A glutamate stood out on the target, a charged side chain on a helix beside a patch of alanines and leucines. The target was a bacterial helix-turn-helix transcriptional regulator, and the binder was a nanobody of 124 residues. All the structures and binding outcomes here came from a model, and none was measured.

The target sequence: MQRNRRPSLQTLRVLAALAERPRDWLYGLEIAERTALKSGSLYPILIRCAERGLLESQWLDPIEPGRPPRHAYRILPAGIRALEEAGGSSAPTTNPITSSREYFA

The starting nanobody, numbered sequentially rather than by an antibody scheme: EVQLVESGGGLVQPGGSLRLSCAASGFPSDLIYTIGWVRRAPGKGEELVARILVITGSTSYADSVKGRFTISADISKNTAYLQMNSLRVEDTAVYYCARGPPWGGGSVSDFEYWGQGTLVTVSS

The two are predicted to dock like this:
């Protein structure tokens, strides 16, 4: 069984920014601010990640009549798994006060 | 063996400053994690006071410390910091460094690894 090649650092930054609040929809400007990516780098990443099912987009809120359309983005479970596979973290629940120091293996 | 080791706690007067350090060792060399500072005062529950998503540098703070505390990370030293300014008596607590995945809502329960804690006492 083969895993896909590890995503680029810039792609991981985008996925991680969305994963911080996995239920929230973030606009591209907000993602750019959190990732320190310029639009020329950010939007191709968002498009490719959406094509791979790692995140989804939708037109969420028209702000005012006559304003340009804005897309919002949200991470999907596959995007979370891509982060998990790329990093050393897992997603278990722990009890930090009563057990954390004594039960690392 | 993975470890988080806090240091820099101590006794300080109200209005003073203190910098806590959290040295990490034994973890994979990646940036895909969150570091948090959690405090527990005697007889009280845990409070996540600050967190940083290392790969982006994104931070967030509890309302109780916003504007007074600053979390940061020095990737080259595998160390995270909590700069605590304008300290108050109610900041007295054991402060724990914790590490977890980049996902979730920033809940204390999201953290996987914990340090031993360092005591901060703010008193005249």
């Amino acid at each position: 069984m083969q895993r896909n090649r590890r995503p680029s650092l810039q792609t991981l930054r985008v996925l991680a920014a969305l994963a911080e609040r996995p239920r929230d929809w973030l606009y591209g400007l907000e993602i750019a601010e959190r990732t320190a990516l310029k639009s020329g780098s950010l939007y191709p990443i968002l498009i490719r990640c959406a094509e791979r099912g790692l995140l989804e987009s939708q037109w969420l809120d028209p702000i005012e009549p006559g304003r340009p359309p804005r897309h919002a983005y949200r991470i999907l479970p596959a995007g979370i798994r891509a982060l998990e596979e790329a990093g050393g973290s897992s997603a278990p629940t722990t009890n930090p006060i009563t057990s954390s120091r004594e039960y690392f293996a | 063996e993975v470890q988080l080791v806090e240091s820099g706690g101590g006794l300080v007067q109200p209005g003073g400053s203190l910098r806590l350090s959290c040295a990490a060792s034994g973890f994979p060399s990646d940036l895909i994690y969150t570091i948090g500072w959690v405090r527990r005062a005697p007889g009280k529950g845990e409070e996540l006071v600050a967190r940083i998503l290392v790969i982006t540098g994104s931070t967030s703070y509890a309302d109780s410390v916003k504007g007074r505390f600053t979390i940061s990370a020095d990737i080259s030293k595998n160390t995270a910091y909590l700069q605590m300014n304008s300290l108050r008596v109610e900041d007295t607590a054991v402060y724990y460094c914790a590490r977890g995945p980049p996902w979730g809502g920033g809940s204390v329960s999201d953290f996987e690894y914990w340090g031993q804690g360092t005591l901060v006492t703010v008193s005249s």

That glutamate, E20, formed a salt bridge with binder R51 and a hydrogen bond with binder S58, both in CDR2. From the same loop, L53, I55 and T56 lay along the target helix running through L9, R13 and A16. I32 in CDR1 reached target L12 and L83, while W103 in CDR3 rested on target A19, I80, L83 and E84. Each variant was compared with its parent, the best design up to that point.

The first change was W to F at position 103, and it came out far behind in the prediction. The tryptophan had spanned two target helices and reached S90 and A91 beyond them. With phenylalanine, the model found no reliable placement for the binder, perhaps because the smaller ring covered too little of that surface.

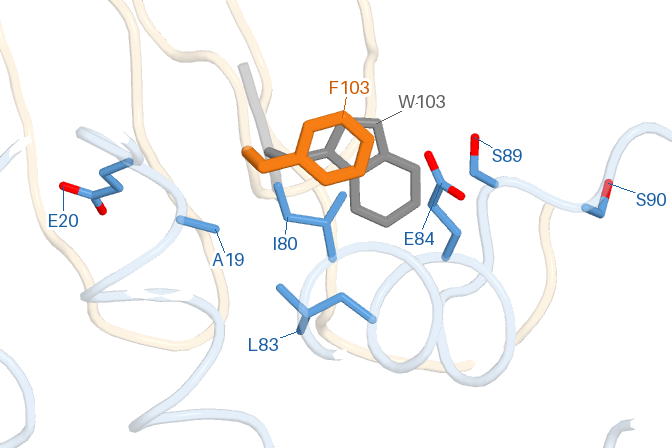
W to F at binder position 103, with the old side chain in gray, the new one in orange, and target residues including A19, I80, L83 and E84 in blue. In every panel, a dashed line is a polar contact in that particular model; some don't hold up in repeat predictions, and the text doesn't count them.

T to Y at position 56 also fell far behind. This CDR2 threonine had sat against target R13, whereas the tyrosine variant had no dependable pose. A large ring may have been hard to accommodate beside the arginine.

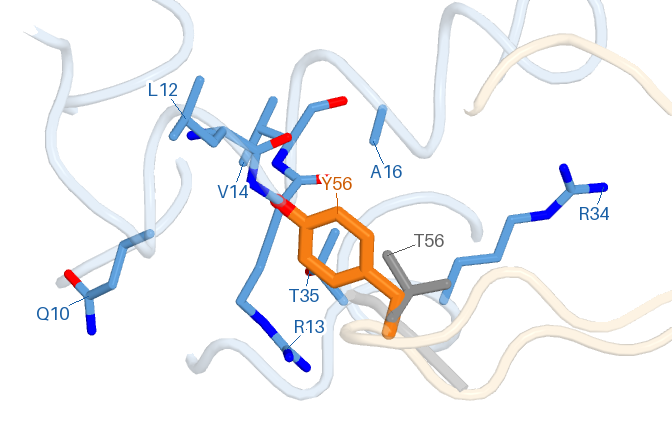
T to Y at position 56, laid onto the parent's pose near target R13, R34 and T35.

With T to V at position 34, the variant came out ahead in the prediction. The CDR1 threonine had made no steady target contact, and valine only grazed target E20. The binder shifted, however, bringing its P28 against target G88. Replacing a hydroxyl with a methyl may have helped indirectly, by altering how the loop sat. This variant became the parent.

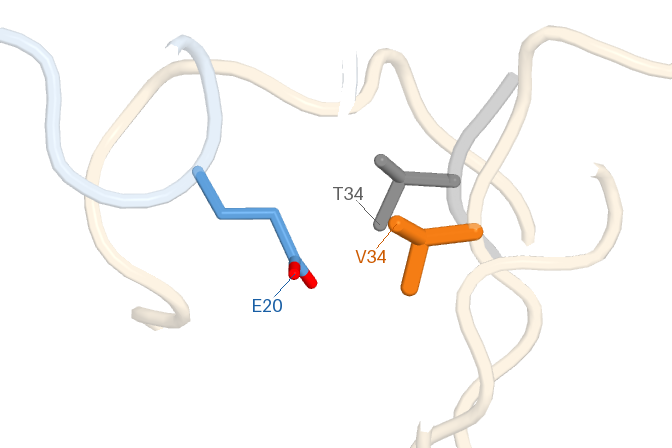
T to V at position 34, with target E20.

Changing I to W at position 55 left the variant far behind that new parent. The CDR2 isoleucine had nestled among target L9, L12 and R13, and with tryptophan the placement became uncertain. Both side chains are hydrophobic, so size or shape was the likelier problem.

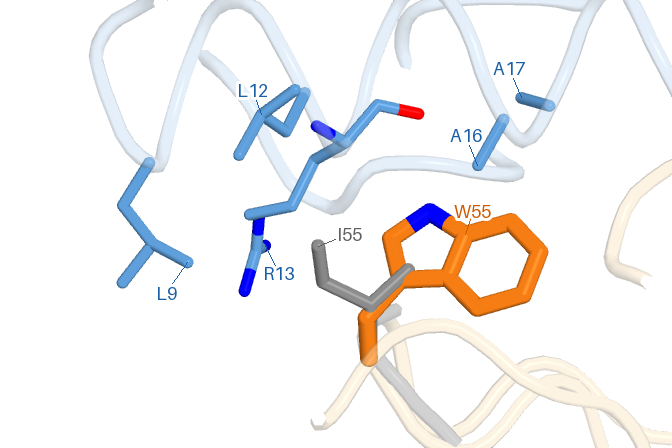
I to W at position 55, overlaid on the parent's pose beside target L9, L12 and R13.

W to Y at position 103 came out far behind in the prediction. In a shifted pose, tyrosine kept target A19, I80 and E84 and added a hydrogen bond to E84, but it lost L83. The new bond apparently could not make up for the broader nonpolar face of tryptophan.

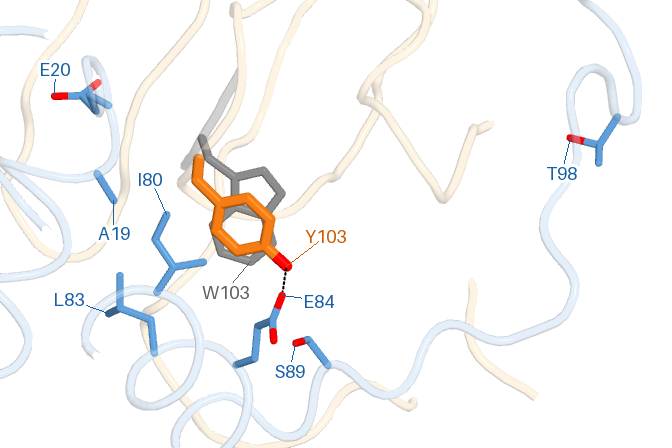
W to Y at position 103, among target A19, I80, L83 and E84.

The next variant paired D to N at position 30 with W to Y at position 103, and finished behind the parent. In CDR1, aspartate had touched target G87 and hydrogen-bonded to the backbone of G88, while asparagine bonded to the backbone of G87. Tyrosine again gave up target L83 and bonded to E84. As the pose moved, binder P28 left target G88, and binder I32 traded target L83 for G87. The contacts did not explain why the pair lost less ground than tyrosine alone.

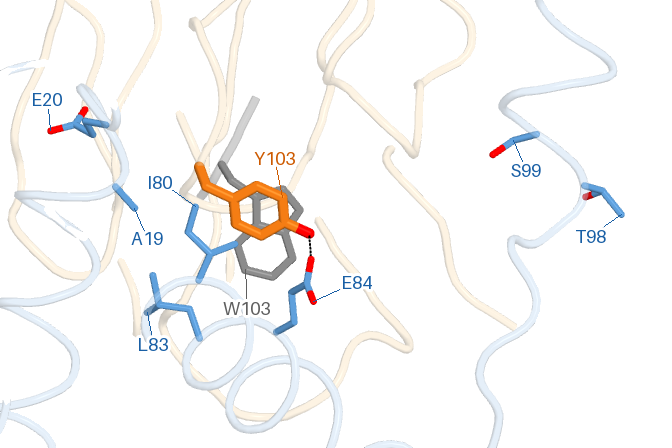
W to Y at position 103 in the paired variant, with target A19, I80, L83 and E84.

W to S at position 103, together with E to Y at position 112, also came out behind. Serine hydrogen-bonded to target E84 but retained none of the tryptophan's packing. Further along CDR3, a glutamate that had only brushed target A91 gave way to a tyrosine lying against S90, A91 and P92. The shifted binder gained hydrogen bonds from its S58 to target E20 and its R99 to target S89. Its I32 replaced its D30 against target G87, and its T56 left target R13. The new contacts may have offset some of the loss, but neither change was tested alone.

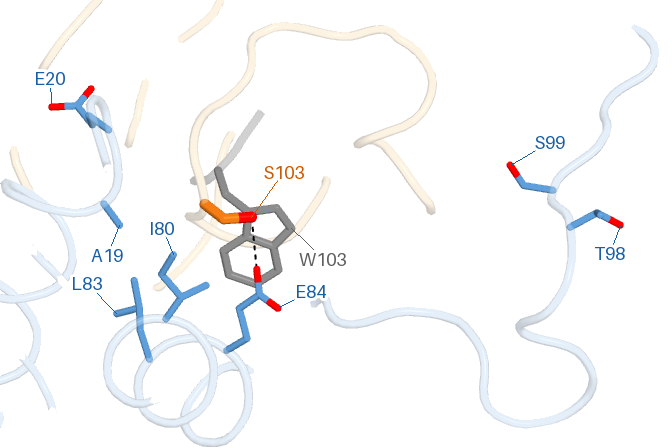
W to S at position 103, facing target A19, I80, L83 and E84.

The prediction put D to L at position 30 far behind. Aspartate had met the target loop at G87 and G88, and the leucine variant could not be placed with confidence. A leucine side chain cannot hydrogen-bond, so it was plausibly a poor partner for exposed backbone.

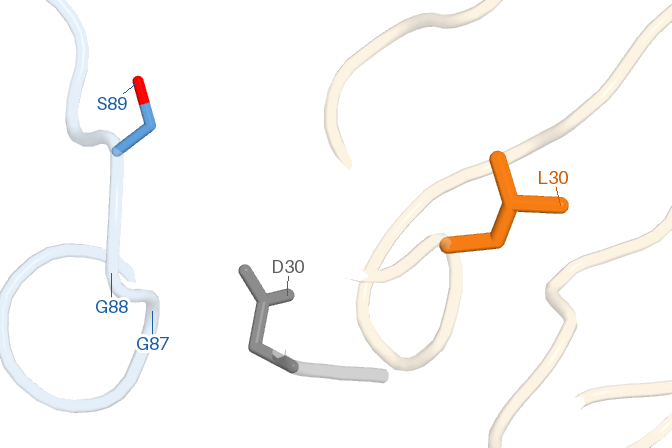
D to L at position 30, laid onto the parent's pose by target G87, G88 and S89.

A variant combining I to W at position 32 with T to S at position 56 came out far behind as well. Isoleucine had fitted against target L12, L83 and A86, and threonine against target R13 and T35. No trustworthy pose remained. Crowding by the tryptophan, loss of the threonine's methyl group, or both could have been responsible.

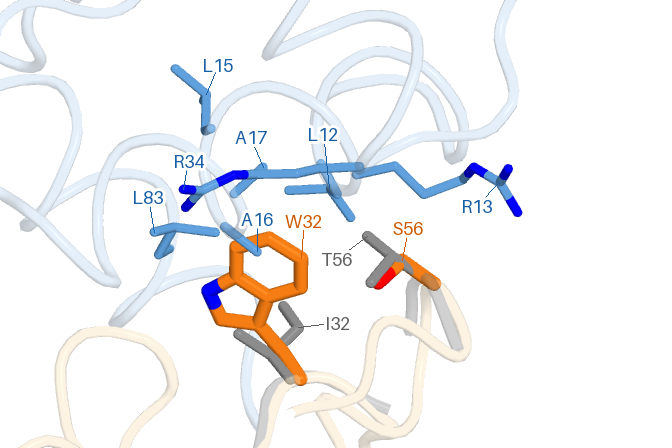
I to W at position 32 and T to S at position 56, overlaid on the parent's pose with target L12, R13 and L83.

L to F at position 53 landed far behind in the prediction. The CDR2 leucine had lain over target A16 and E20, and phenylalanine left the binding arrangement unresolved. An alanine lets a partner come close to the helix, so there may have been little room for a rigid ring.

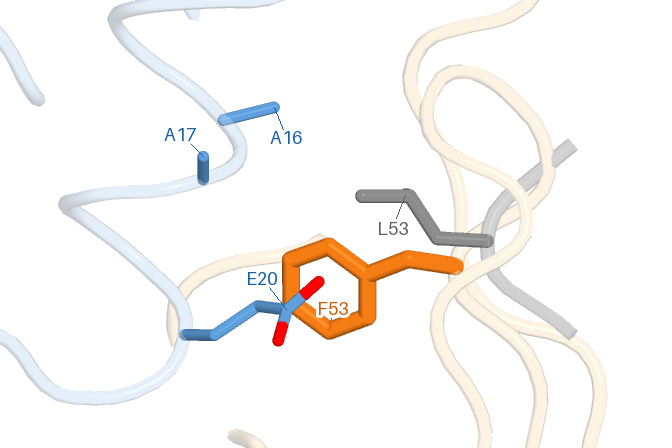
L to F at position 53, opposite target A16, A17 and E20.

After a change of P to Y at position 28, the variant came out behind. The CDR1 proline had rested on target G88, but tyrosine found no lasting contact and the pose moved. Proline's restraint on the loop backbone may also have been missed.

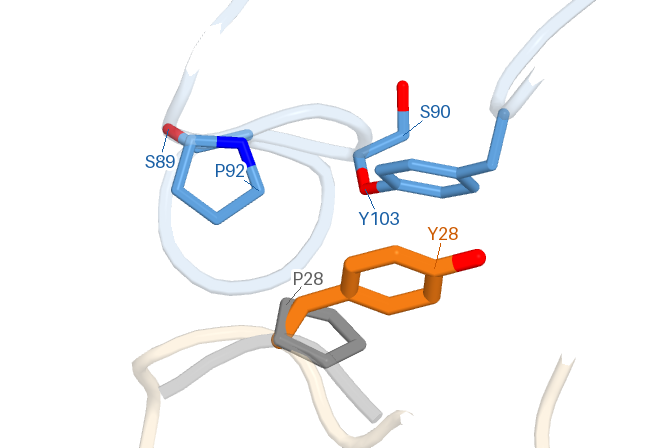
P to Y at position 28, with the old binder laid onto the new pose near target S89, S90 and P92.

L to S at position 53 and W to F at position 103, made together, fell far behind. The parent's leucine had covered target A16 and E20, and its tryptophan the patch around I80 and L83. With both made smaller, no convincing pose emerged. The phenylalanine alone had already set an earlier parent far back, so this said little about the serine.

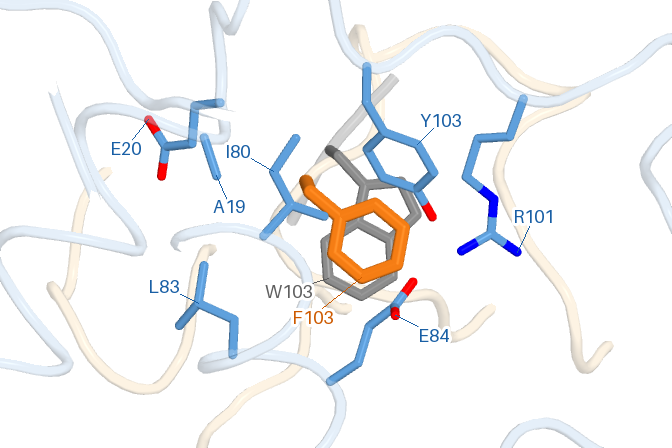
W to F at position 103 in the paired variant, with target A19, I80, L83 and E84.

L to M at position 31, combined with S to Y at position 58, came out ahead in the prediction. The CDR1 leucine had lacked a steady contact, and in the adjusted pose methionine lightly touched target L9. In CDR2, serine had by then only skimmed target R34, whereas tyrosine packed against it. Aromatic rings often sit well along arginine, which could explain the gain, though the two changes were never separated. Both were carried forward in the new parent.

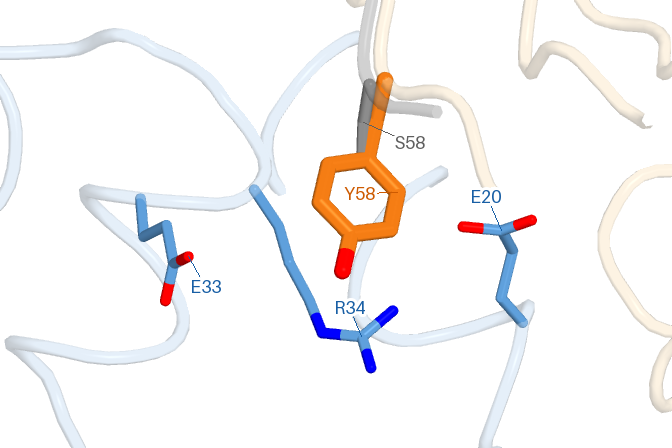
S to Y at position 58, with target E20, E33 and R34.

Pairing L to Y at position 53 with V to L at position 108 put the variant far behind. L53 had contacted target A16 and E20, while the CDR3 valine had no regular partner on the target. The variant's pose was too uncertain to read. The result echoed phenylalanine at 53, although a cost from position 108 could not be excluded.

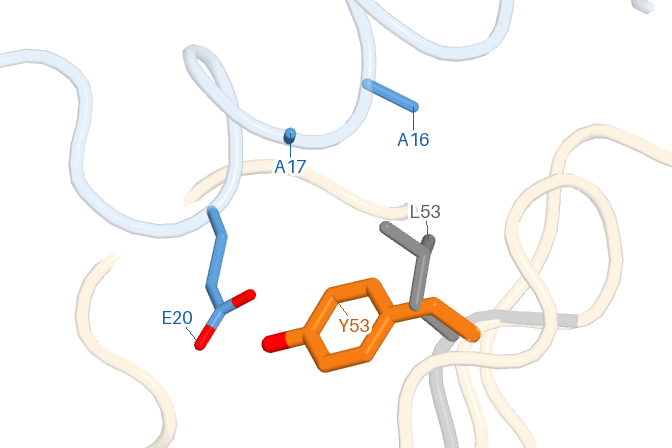
L to Y at position 53, opposite target A16, A17 and E20.

On its own, D to N at position 30 came out about level with the parent. The pose shifted, and asparagine kept the aspartate's contact with target G87 while hydrogen-bonding to its backbone. Set beside the leucine result, this suggested that polarity mattered more here than charge. The parent kept its aspartate.

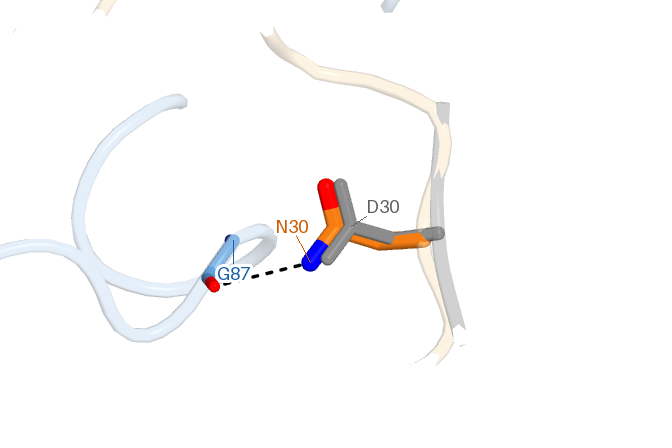
D to N at position 30, with the old binder laid onto the new pose beside target G87.

D to G at position 110 moved ahead in the prediction. Neither residue at this CDR3 position made steady contact with the target, so the contacts offered no explanation. The pose did shift, and removing a charge or freeing the backbone might have let the loop settle differently. The glycine was kept.

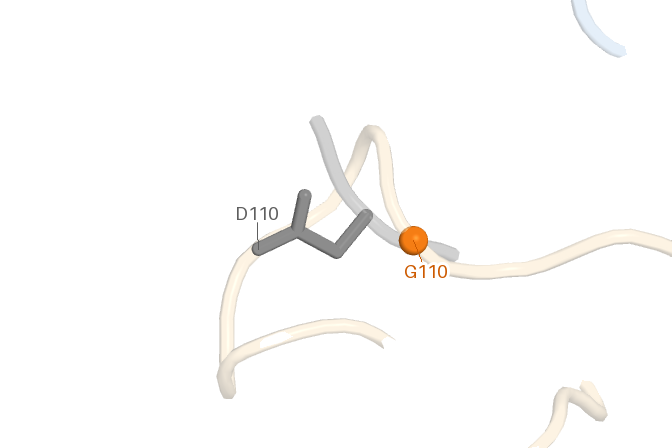
D to G at position 110, with no target residue close enough to be drawn.

E to T at position 112 finished roughly even with that parent and was not retained. Although the binder moved, neither side chain engaged the target consistently, which suggested that little depended on this CDR3 charge.

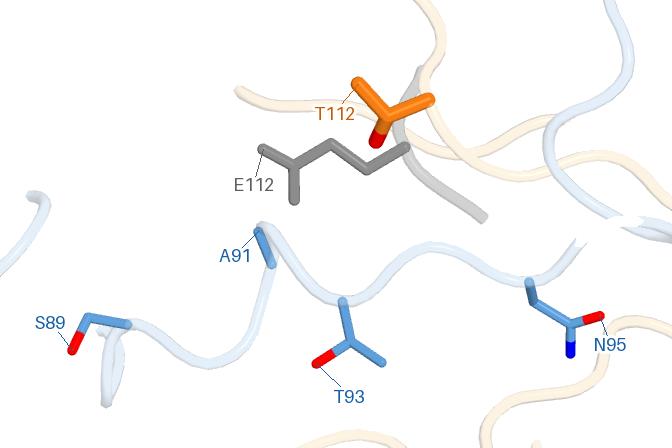
E to T at position 112, with target S89, A91, T93 and N95.

The best design overall carried T to V at position 34, L to M at position 31, S to Y at position 58 and D to G at position 110. It came out far ahead of the start in the prediction, with a confidently modelled interface.

Its sequence: EVQLVESGGGLVQPGGSLRLSCAASGFPSDMIYVIGWVRRAPGKGEELVARILVITGYTSYADSVKGRFTISADISKNTAYLQMNSLRVEDTAVYYCARGPPWGGGSVSGFEYWGQGTLVTVSS

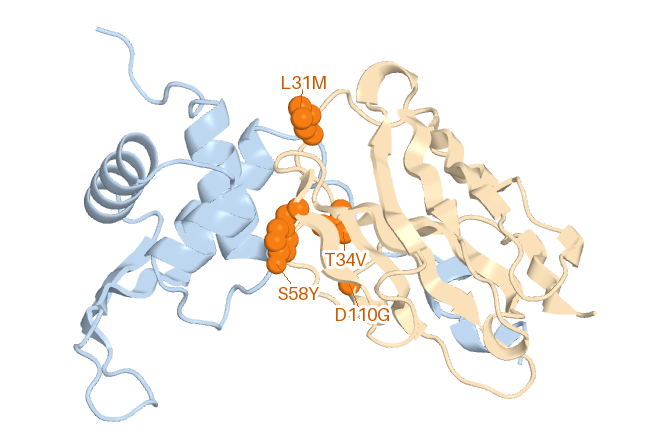
The whole final complex, with the target in pale blue, the binder in pale orange and the side chains that differ from the start as orange spheres.

So what did this target want from a binder? The predictions favored tryptophan at binder position 103, spread across target A19, I80, L83 and E84. They favored medium-sized aliphatic side chains along the helices: isoleucine at 32 against target L12, L83 and A86, leucine at 53 over A16 and E20, and isoleucine at 55 among L9, L12 and R13.

Around that core, the best design held target E20 in a salt bridge with R51 and set framework Y96 against target F104, though neither binder position was varied. It placed a compact threonine at 56 by target R13 and T35, and a tyrosine at 58, introduced with methionine at 31, along target R34. Facing the target's loop at G87 and G88, the predictions preferred proline at 28 and a small polar residue at 30. Valine at 34 and glycine at 110 were favored despite little or no direct contact.

The changes to avoid, for predicted binding, were a smaller side chain at 103, leucine at 30, and aromatic rings at 28, 53, 55, 56 and possibly 32.